# A Polar Rim and a Nonpolar Strand: Recognition of a DNA-Deoxyinosine Glycosylase

The target was DNA-deoxyinosine glycosylase from uncultured Campylobacter sp.

Target sequence: MNSFKYQKDDKQYETEFVKHPFNPVYDENSKILILGSFPPPSSEKHGFYYGHKNNNFWKNLAEILKSEILHDTPEAKREFLYKHKIALWDIIKSCVKKRGSSSDSDIILSSITPNDIPSLLQKAPNIKAIITTGNLASKIYKKHYEGFLRENCPLHICICSSSKRNQKRNFKDELEQTLKIITKSVKSYI

Starting binder sequence: QSSSKKYRIDYLPGDKGKLWFAVWKGNTAELLNQKEAAEKLGISEKELMKIVIKMMIEEEKEENQ

Folding the sequences together gives this model.
């Protein structure tokens, strides 16, 4: 399969090869991995995940967990994640995309090299749940891992993207409900 | 074993008295509203709510012990 998801077949648009700019955040105590697709250029400019001031990811997470992030720095955000046993990464290690785009739809799907999630899970064996955010991250995760990590496979919950383009779904509500589901016993009556 | 797929459900309170549902297949869940969950399970919304009420009753019994 060498077709592209976007309809552009030419090289009129400038494309660029990009590598994920951040290390995963985790330690041996992490219980939950939040896994996006690939950071927008604004995150790289600000030096950390979801770093643009208009991005509500950190505010939403702090409100849900009823806990404060003491400073607007990467170090304080890492400490917050460690405290709450949350790991953070994205599923795309590298890809080719339209230069400067923040949109998942401008990623050339055939160019995607995924990050090594199984290796992360070995290094952080207490991760028991993975929350993929956005359709692309969820699709890649299902494609690569649904059939290959059967034994001791973490729970996988798909939620919407934190992107402004997702106007039909509320990221904060979905994340909050997902965290509640992870902490609650799952029972099957069907 | 006659069903083509087995799903497990979990429910949580949502806005305005409505419920959220996690519909599990294996270890992967989708977060769905009541209508979407019923459709995925292949049952009516009324049947889904009967299941939920039964689950709530069982939870109440366990809390009273």
């Amino acid at each position: 399969m060498n077709s592209f998801k976007y309809q552009k077949d030419d090289k009129q648009y400038e494309t660029e090869f990009v590598k994920h700019p951040f290390n995963p955040v985790y330690d041996e105590n992490s219980k939950i991995l939040i896994l996006g697709s690939f950071p927008p250029p604004s995150s790289e400019k600000h030096g950390f995940y979801y770093g643009h001031k208009n991005n509500n990811f950190w505010k939403n997470l702090a409100e849900i967990l009823k806990s404060e992030i003491l400073h607007d720095t990467p170090e304080a955000k890492r400490e917050f994640l460690y405290k709450h046993k949350i790991a953070l990464w994205d599923i795309i290690k590298s890809c080719v995309k339209k230069r400067g785009s923040s949109s998942d739809s401008d990623i050339i799907l055939s160019s995607i090299t995924p990050n090594d999630i199984p290796s992360l899970l070995q290094k952080a064996p207490n991760i028991k749940a993975i929350i993929t955010t956005g359709n692309l991250a969820s699709k890649i995760y299902k494609k690569h891992y649904e059939g290959f990590l059967r034994e001791n496979c973490p729970l996988h919950i798909c939620i919407c993207s934190s992107s402004k383009r997702n106007q039909k779904r509320n990221f904060k509500d979905e994340l909050e409900q997902t965290l509640k589901i992870i902490t609650k016993s799952v029972k099957s009556y069907i | 074993q006659s069903s083509s797929k087995k799903y497990r459900i979990d429910y949580l309170p949502g806005d305005k008295g409505k419920l959220w549902f996690a519909v599990w297949k294996g270890n992967t869940a989708e977060l769905l509203n009541q209508k979407e969950a019923a459709e995925k399970l292949g049952i009516s919304e009324k049947e889904l709510m009967k299941i939920v009420i039964k689950m709530m009753i069982e939870e109440e019994k366990e809390e009273n012990q």

Every structure and every binding outcome described here was computed, and none was measured.

## Residue 24 and the Leu155–Ile157 Strand

The first variant carried one mutation, Trp24→Phe, on the binder's third strand. Trp24 had packed against target residues Leu155 and Ile157. The predicted affinity flag came back flat, and the template kept its tryptophan. The modelled pose was too uncertain for the contacts of Phe24 to be read, but both side chains are aromatic and largely nonpolar, which probably explains why the exchange was tolerated.

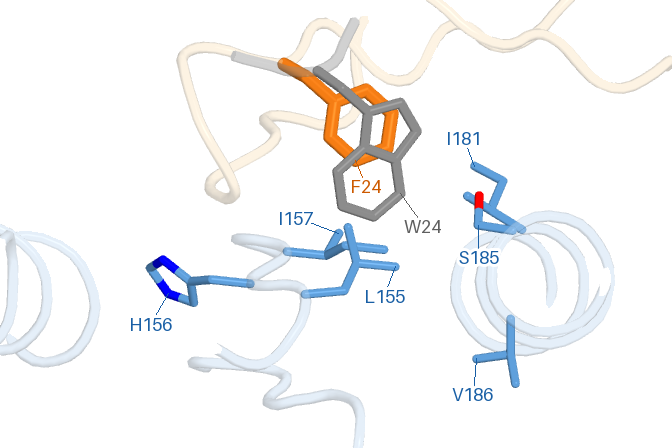
Trp24→Phe beside target residues Leu155, His156 and Ile157, with the old side chain in gray, the new one in orange and the target's residues in blue. Here and below, any dashes link polar atoms that lie close in one sampled model; a bond that most other predictions lack is treated as absent in the text.

The next variant combined Leu12→Thr, Trp24→Phe and Met49→Lys. Leu12, on strand 2, had packed on the target's Gln177, Lys180 and Ile181; Trp24 had lain on Leu155 and Ile157; Met49, on helix 2, had no steady contact with the target. The binder bearing all three was predicted to stick to the target better than the template, and it became the new template. Thr12 still packed on Gln177 and Ile181, and Phe24 held both of its predecessor's contacts. Since Trp24→Phe had changed nothing alone, the gain presumably needed one or both of the other mutations. A smaller, more polar residue beside Gln177 may have helped, but no variant separated Thr12 from Lys49.

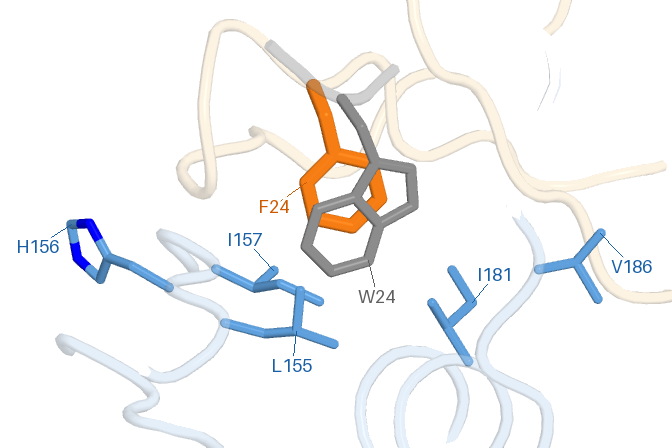
Trp24→Phe in the triple variant, near target residues Leu155, His156 and Ile157.

## The Second Strand and the Loop at Cys153

Tyr7→Ile came next, near the start of strand 2, where Tyr7 had made only slight contact with the target's Ser188 and Ile190. In predicted standing this variant matched the template, which was left unchanged. Ile7 had no steady contact with the target, and Phe24 no longer packed on Ile157. So little had rested on Tyr7 that its loss probably cost little.

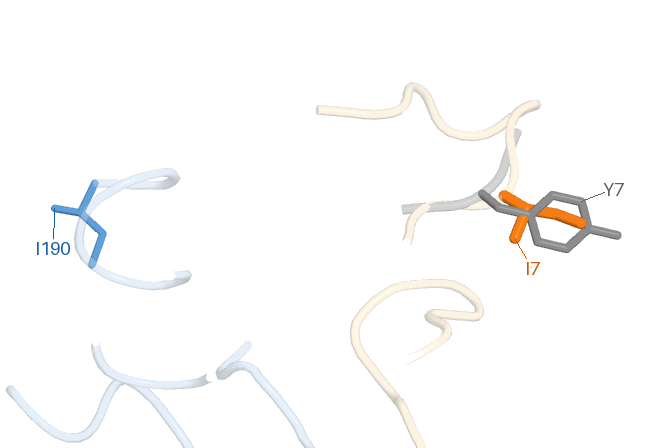
Tyr7→Ile, with target residue Ile190.

Three mutations were then made together: Tyr11→Asp, Gly14→Asn and Ile51→Phe. The backbone of Tyr11 had hydrogen-bonded to the target's Lys184, while Gly14 had only grazed Gln177 and Ile51, on helix 2, had only grazed Ser188. Given these mutations, predicted binding to the target dropped steeply, and the template stood. No reliable pose was obtained, so the contacts cannot show which mutation did the damage.

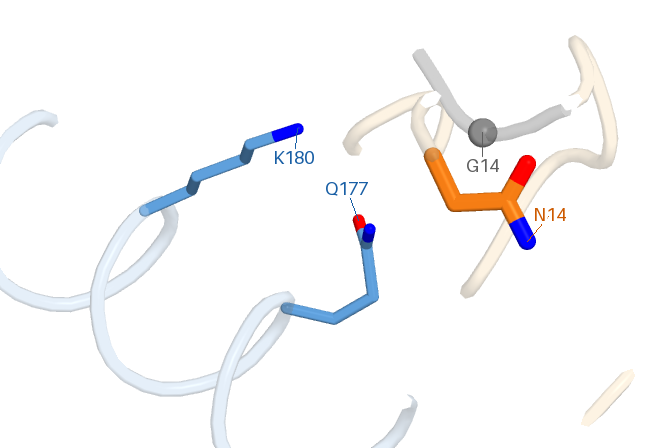
Gly14→Asn, near target residues Gln177 and Lys180.

Asn27→Asp addressed the loop between strands 3 and 4. The side chain of Asn27 had hydrogen-bonded to the backbone of the target's Cys153 and packed on that residue, while its backbone had paired with that of His156. The mutation was predicted to make the binder bind the target far worse, and asparagine was retained. The new pose was not dependable. Aspartate is nearly the same size as asparagine but negatively charged, so the likeliest fault is charge: an acid may be unable to replace the amide in the bond to Cys153.

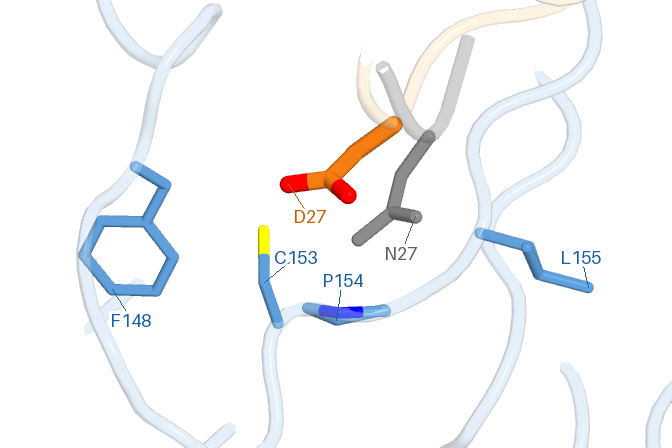
Asn27→Asp, near target residues Phe148, Cys153, Pro154 and Leu155.

## Lys184 and the Paired Strands

Helix 2 contributed Glu59, which had formed a salt bridge with the target's Lys184. The mutation here was Glu59→Lys. Judged against the template, it conferred diminished predicted binding, so glutamate stayed. Lys59 made only a marginal contact with Lys184, and the Tyr11 backbone hydrogen bond to that same lysine disappeared. New packing of Arg8 on Tyr189 and of Leu31 on Ile157 did not make up the difference. The simplest inference is that an attraction between opposite charges had been replaced by repulsion between like ones.

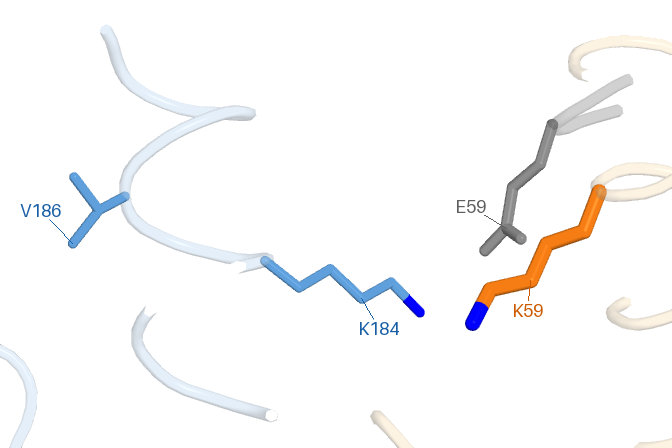
Glu59→Lys, with target residues Lys184 and Val186.

Another triple variant joined Asp10→Gln, Leu31→Tyr and Ile43→Phe. Asp10 had formed a second salt bridge with the target's Lys184 and packed on both Lys184 and Val186. Leu31, on strand 4, had packed on Glu174, and Ile43, in a loop, had no steady target contact. The predicted affinity flag was far down, and none of the three was carried forward. The pose was unreliable. Glutamine is uncharged and could not have kept the salt bridge, which may be part of the explanation, but the mutations were never tested apart.

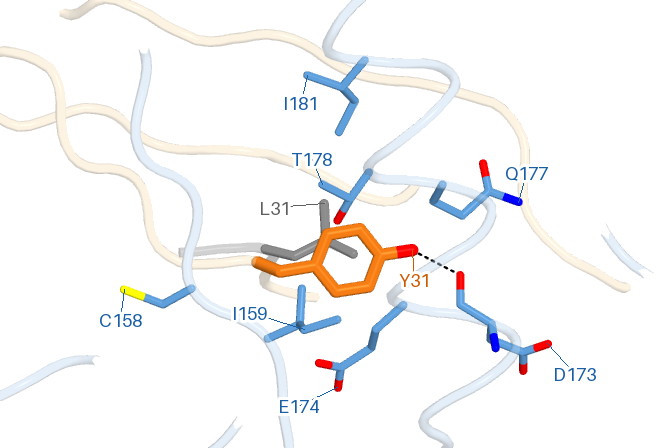
Leu31→Tyr, among target residues Ile159, Glu174, Gln177 and Ile181.

The following variant carried Ile9→Gly, Ala29→Val and Leu41→Ile. Ile9 had lightly touched target residues Val186, Lys187 and Ser188. The backbone of Ala29 had hydrogen-bonded with the backbones of His156 and Cys158, joining strand 4 to the target strand. Leu41, on helix 1, had packed on Ile190. This binder was expected to stick to the target far worse than the template, which remained in place. With no trustworthy pose, the contacts leave the cause open; the added bulk at position 29 is one possibility.

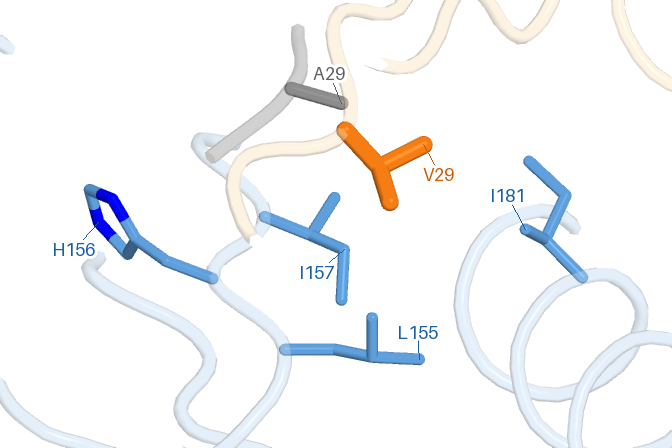
Ala29→Val, beside target residues Leu155, His156 and Ile157.

## Along the Target Helix and Beside Lys142

Pro13→Ile was a single mutation on strand 2, where Pro13 had made only faint contact with the target's Gln177 and Lys180. In predicted standing the variant outperformed the template, and Ile13 was carried forward. Its contacts were as faint as those of proline, and with the same two residues, so they do not explain the gain.

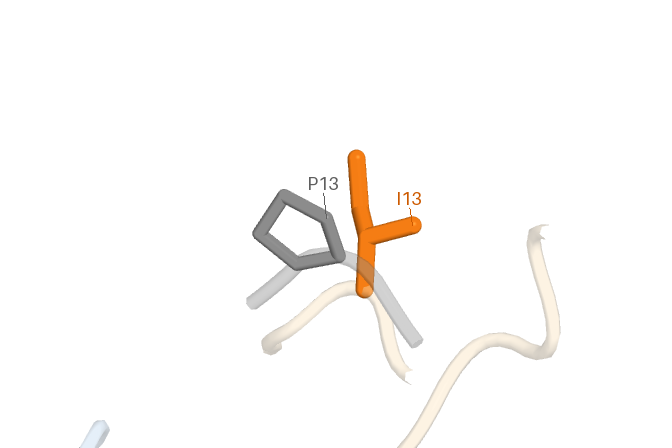
Pro13→Ile, with no target residue close enough to be drawn.

Phe24→Tyr and Glu30→Trp were then introduced together. Phe24 had packed on the target's Leu155 and Ile157; Glu30, on strand 4, had formed a salt bridge with Lys142 and packed on Cys158. Predicted binding to the target fell heavily with this pair, and the template was kept. Tyr24 held Leu155 but not Ile157, and Trp30 held Cys158 but not the salt bridge. Asp10 newly packed on Ile181, and Leu31 on Gln177. Placing a polar hydroxyl group against a nonpolar patch may have been costly, though the share of each mutation is unknown.

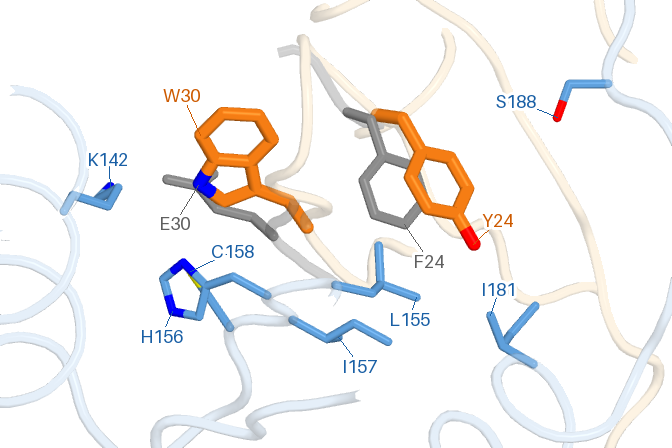
Phe24→Tyr and Glu30→Trp, near target residues Lys142, Leu155, Ile157 and Cys158.

A further variant combined Asp15→Lys, Leu31→Ile and Glu36→Asp. Neither Asp15 nor Glu36 had made steady contact with the target. Leu31 had packed on Glu174 and shared a backbone hydrogen bond with Cys158. Together the mutations were predicted to make the binder bind the target better, and all three entered the template. Ile31 now packed on Ile157 and Thr178, the backbone of Ile13 hydrogen-bonded to Lys180, and the side chain of Asn27 hydrogen-bonded to the backbone of Pro154. Lys15 lay near Lys172, a like charge, and both the Glu30 salt bridge and the contact of Phe24 with Ile157 were lost. The new nonpolar packing of Ile31 may have contributed, but the gain belongs to the set.

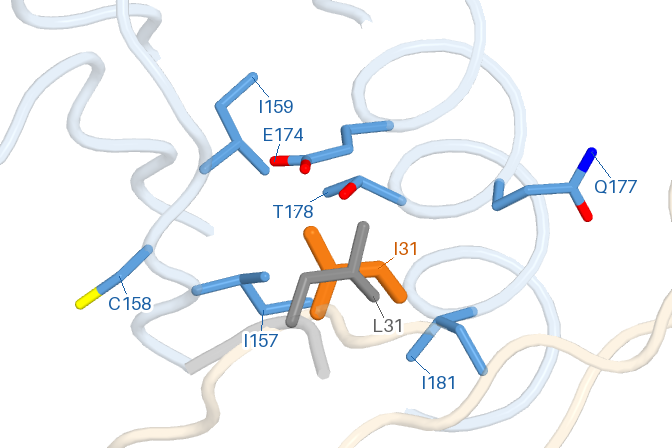
Leu31→Ile, near target residues Ile157, Glu174, Gln177 and Thr178.

## Glu59 and Strands 1 to 4

Leu19→Ile affected a strand 3 residue without steady target contact. Judged against the template, it conferred no change in predicted binding, and leucine stayed. Ile19 also remained clear of the target, although Thr28 gained a hydrogen bond to Glu146. Exchanging one nonpolar side chain for another of equal size, away from the interface, was probably too mild to matter.

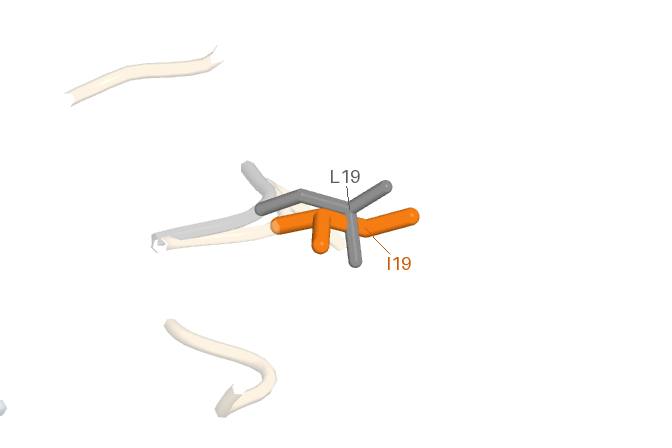
Leu19→Ile, with no target residue close enough to be drawn.

Ala29→Leu, Glu30→Gln and Glu59→Val were tried as a set. Ala29 had kept its backbone pairing with His156 and Cys158, Glu30 had touched Cys158 only lightly, and Glu59 had retained its salt bridge with Lys184. The predicted affinity flag was again far down, and the template did not change. The pose could not be trusted. Valine cannot form a salt bridge, so losing the charge at position 59 probably hurt, but the contacts cannot apportion the loss.

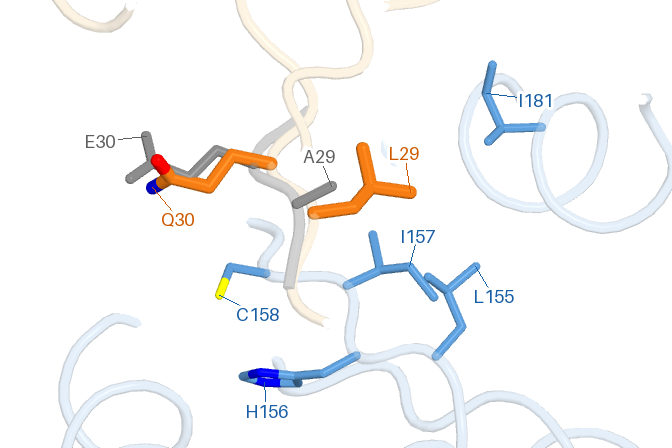
Ala29→Leu and Glu30→Gln, near target residues Leu155, His156, Ile157 and Cys158.

The next set was Ile13→Asp, Gly14→Leu and Lys15→Leu, three neighbors on strand 2. The backbone of Ile13 had hydrogen-bonded to Lys180, Gly14 had brushed Gln177, and Lys15 had sat near Lys172. The binder bearing them was predicted to stick to the target far worse than the template, and all three were dropped. Asp13 barely met Gln177, and Leu14 had no steady contact. Leu15 packed on Asp173 and Gln177, Lys16 formed a salt bridge with Asp173, and Trp20 no longer packed on Asp173. The lost backbone bond to Lys180 may account for part of the decline.

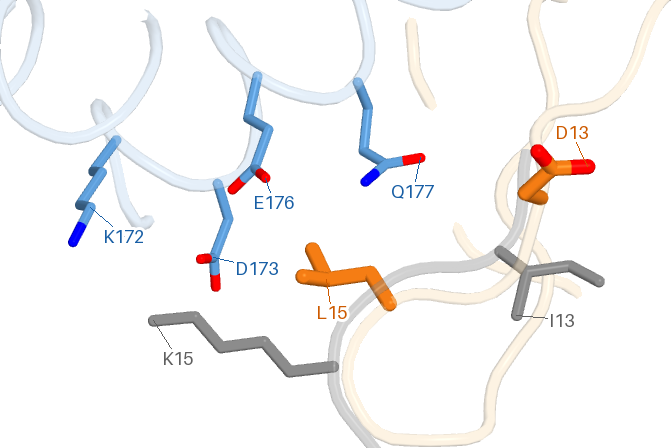
Ile13→Asp and Lys15→Leu, near target residues Lys172, Asp173, Glu176 and Gln177.

Ser3→Ile, on strand 1, was paired with Phe21→Val, on strand 3. Neither original residue had steady contact with the target. In predicted standing this variant outperformed the template, and both mutations were adopted. Neither new side chain reached the target steadily, so the contacts do not explain the improvement.

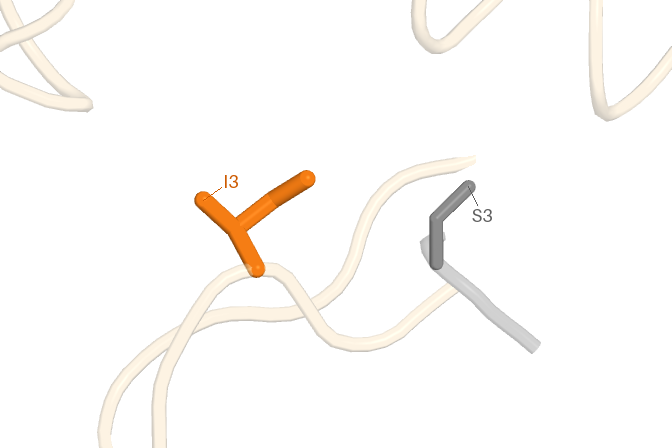
Ser3→Ile, with the old binder laid onto the new pose and no target residue close enough to be drawn.

That variant was the best design overall, and its predicted binding was far better than that of the starting binder.

Final binder sequence: QSISKKYRIDYTIGKKGKLWVAVFKGNTAEILNQKDAAEKLGISEKELKKIVIKMMIEEEKEENQ

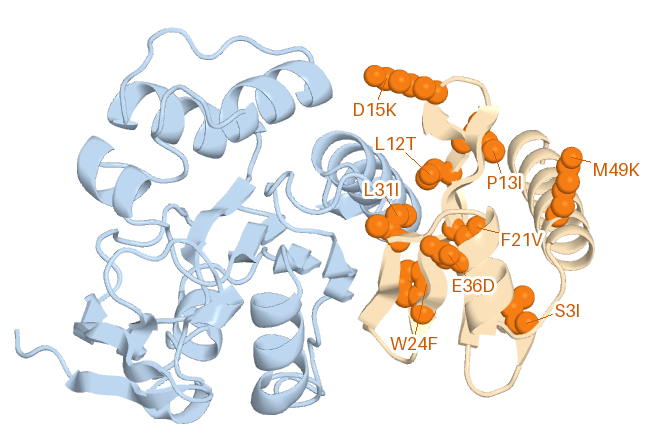
The whole final complex, with the target in pale blue, the binder in pale orange and the side chains that differ from the start as orange spheres.

## What This Target Wants from a Binder

The predictions favor acids facing the target's Lys184. Glu59 is the better supported, since lysine there was worse on its own; Asp10 makes the same kind of salt bridge, but its replacement was tested only in company. The backbone of Tyr11 also bonds to Lys184.

At position 27 they favor asparagine, whose side chain bonds to the backbone of Cys153; aspartate alone was far worse. Position 24 wants a nonpolar aromatic against Leu155: tryptophan and phenylalanine were equivalent, while tyrosine appeared only in a failed pair.

Other preferences are more tentative. Alanine at 29 accompanies backbone pairing with His156 and Cys158, and both sets that enlarged it failed. Glycine at 14 likewise fared better than asparagine or leucine, each tested within a set. Position 31 suits leucine or isoleucine, with tyrosine doubtful. Isoleucine at 13 improved on proline, whereas aspartate failed among other changes. Thr12, bonded to Gln177 in the final model, and Lys15 both arrived in successful sets. Trp20 and Ala22, which pack on the target helix, were never varied.

The predictions therefore advise against reversing the charge opposite Lys184, adding charge at position 27, or assuming that only contact residues matter: Ser3→Ile and Phe21→Val helped as a pair without steadily touching the target.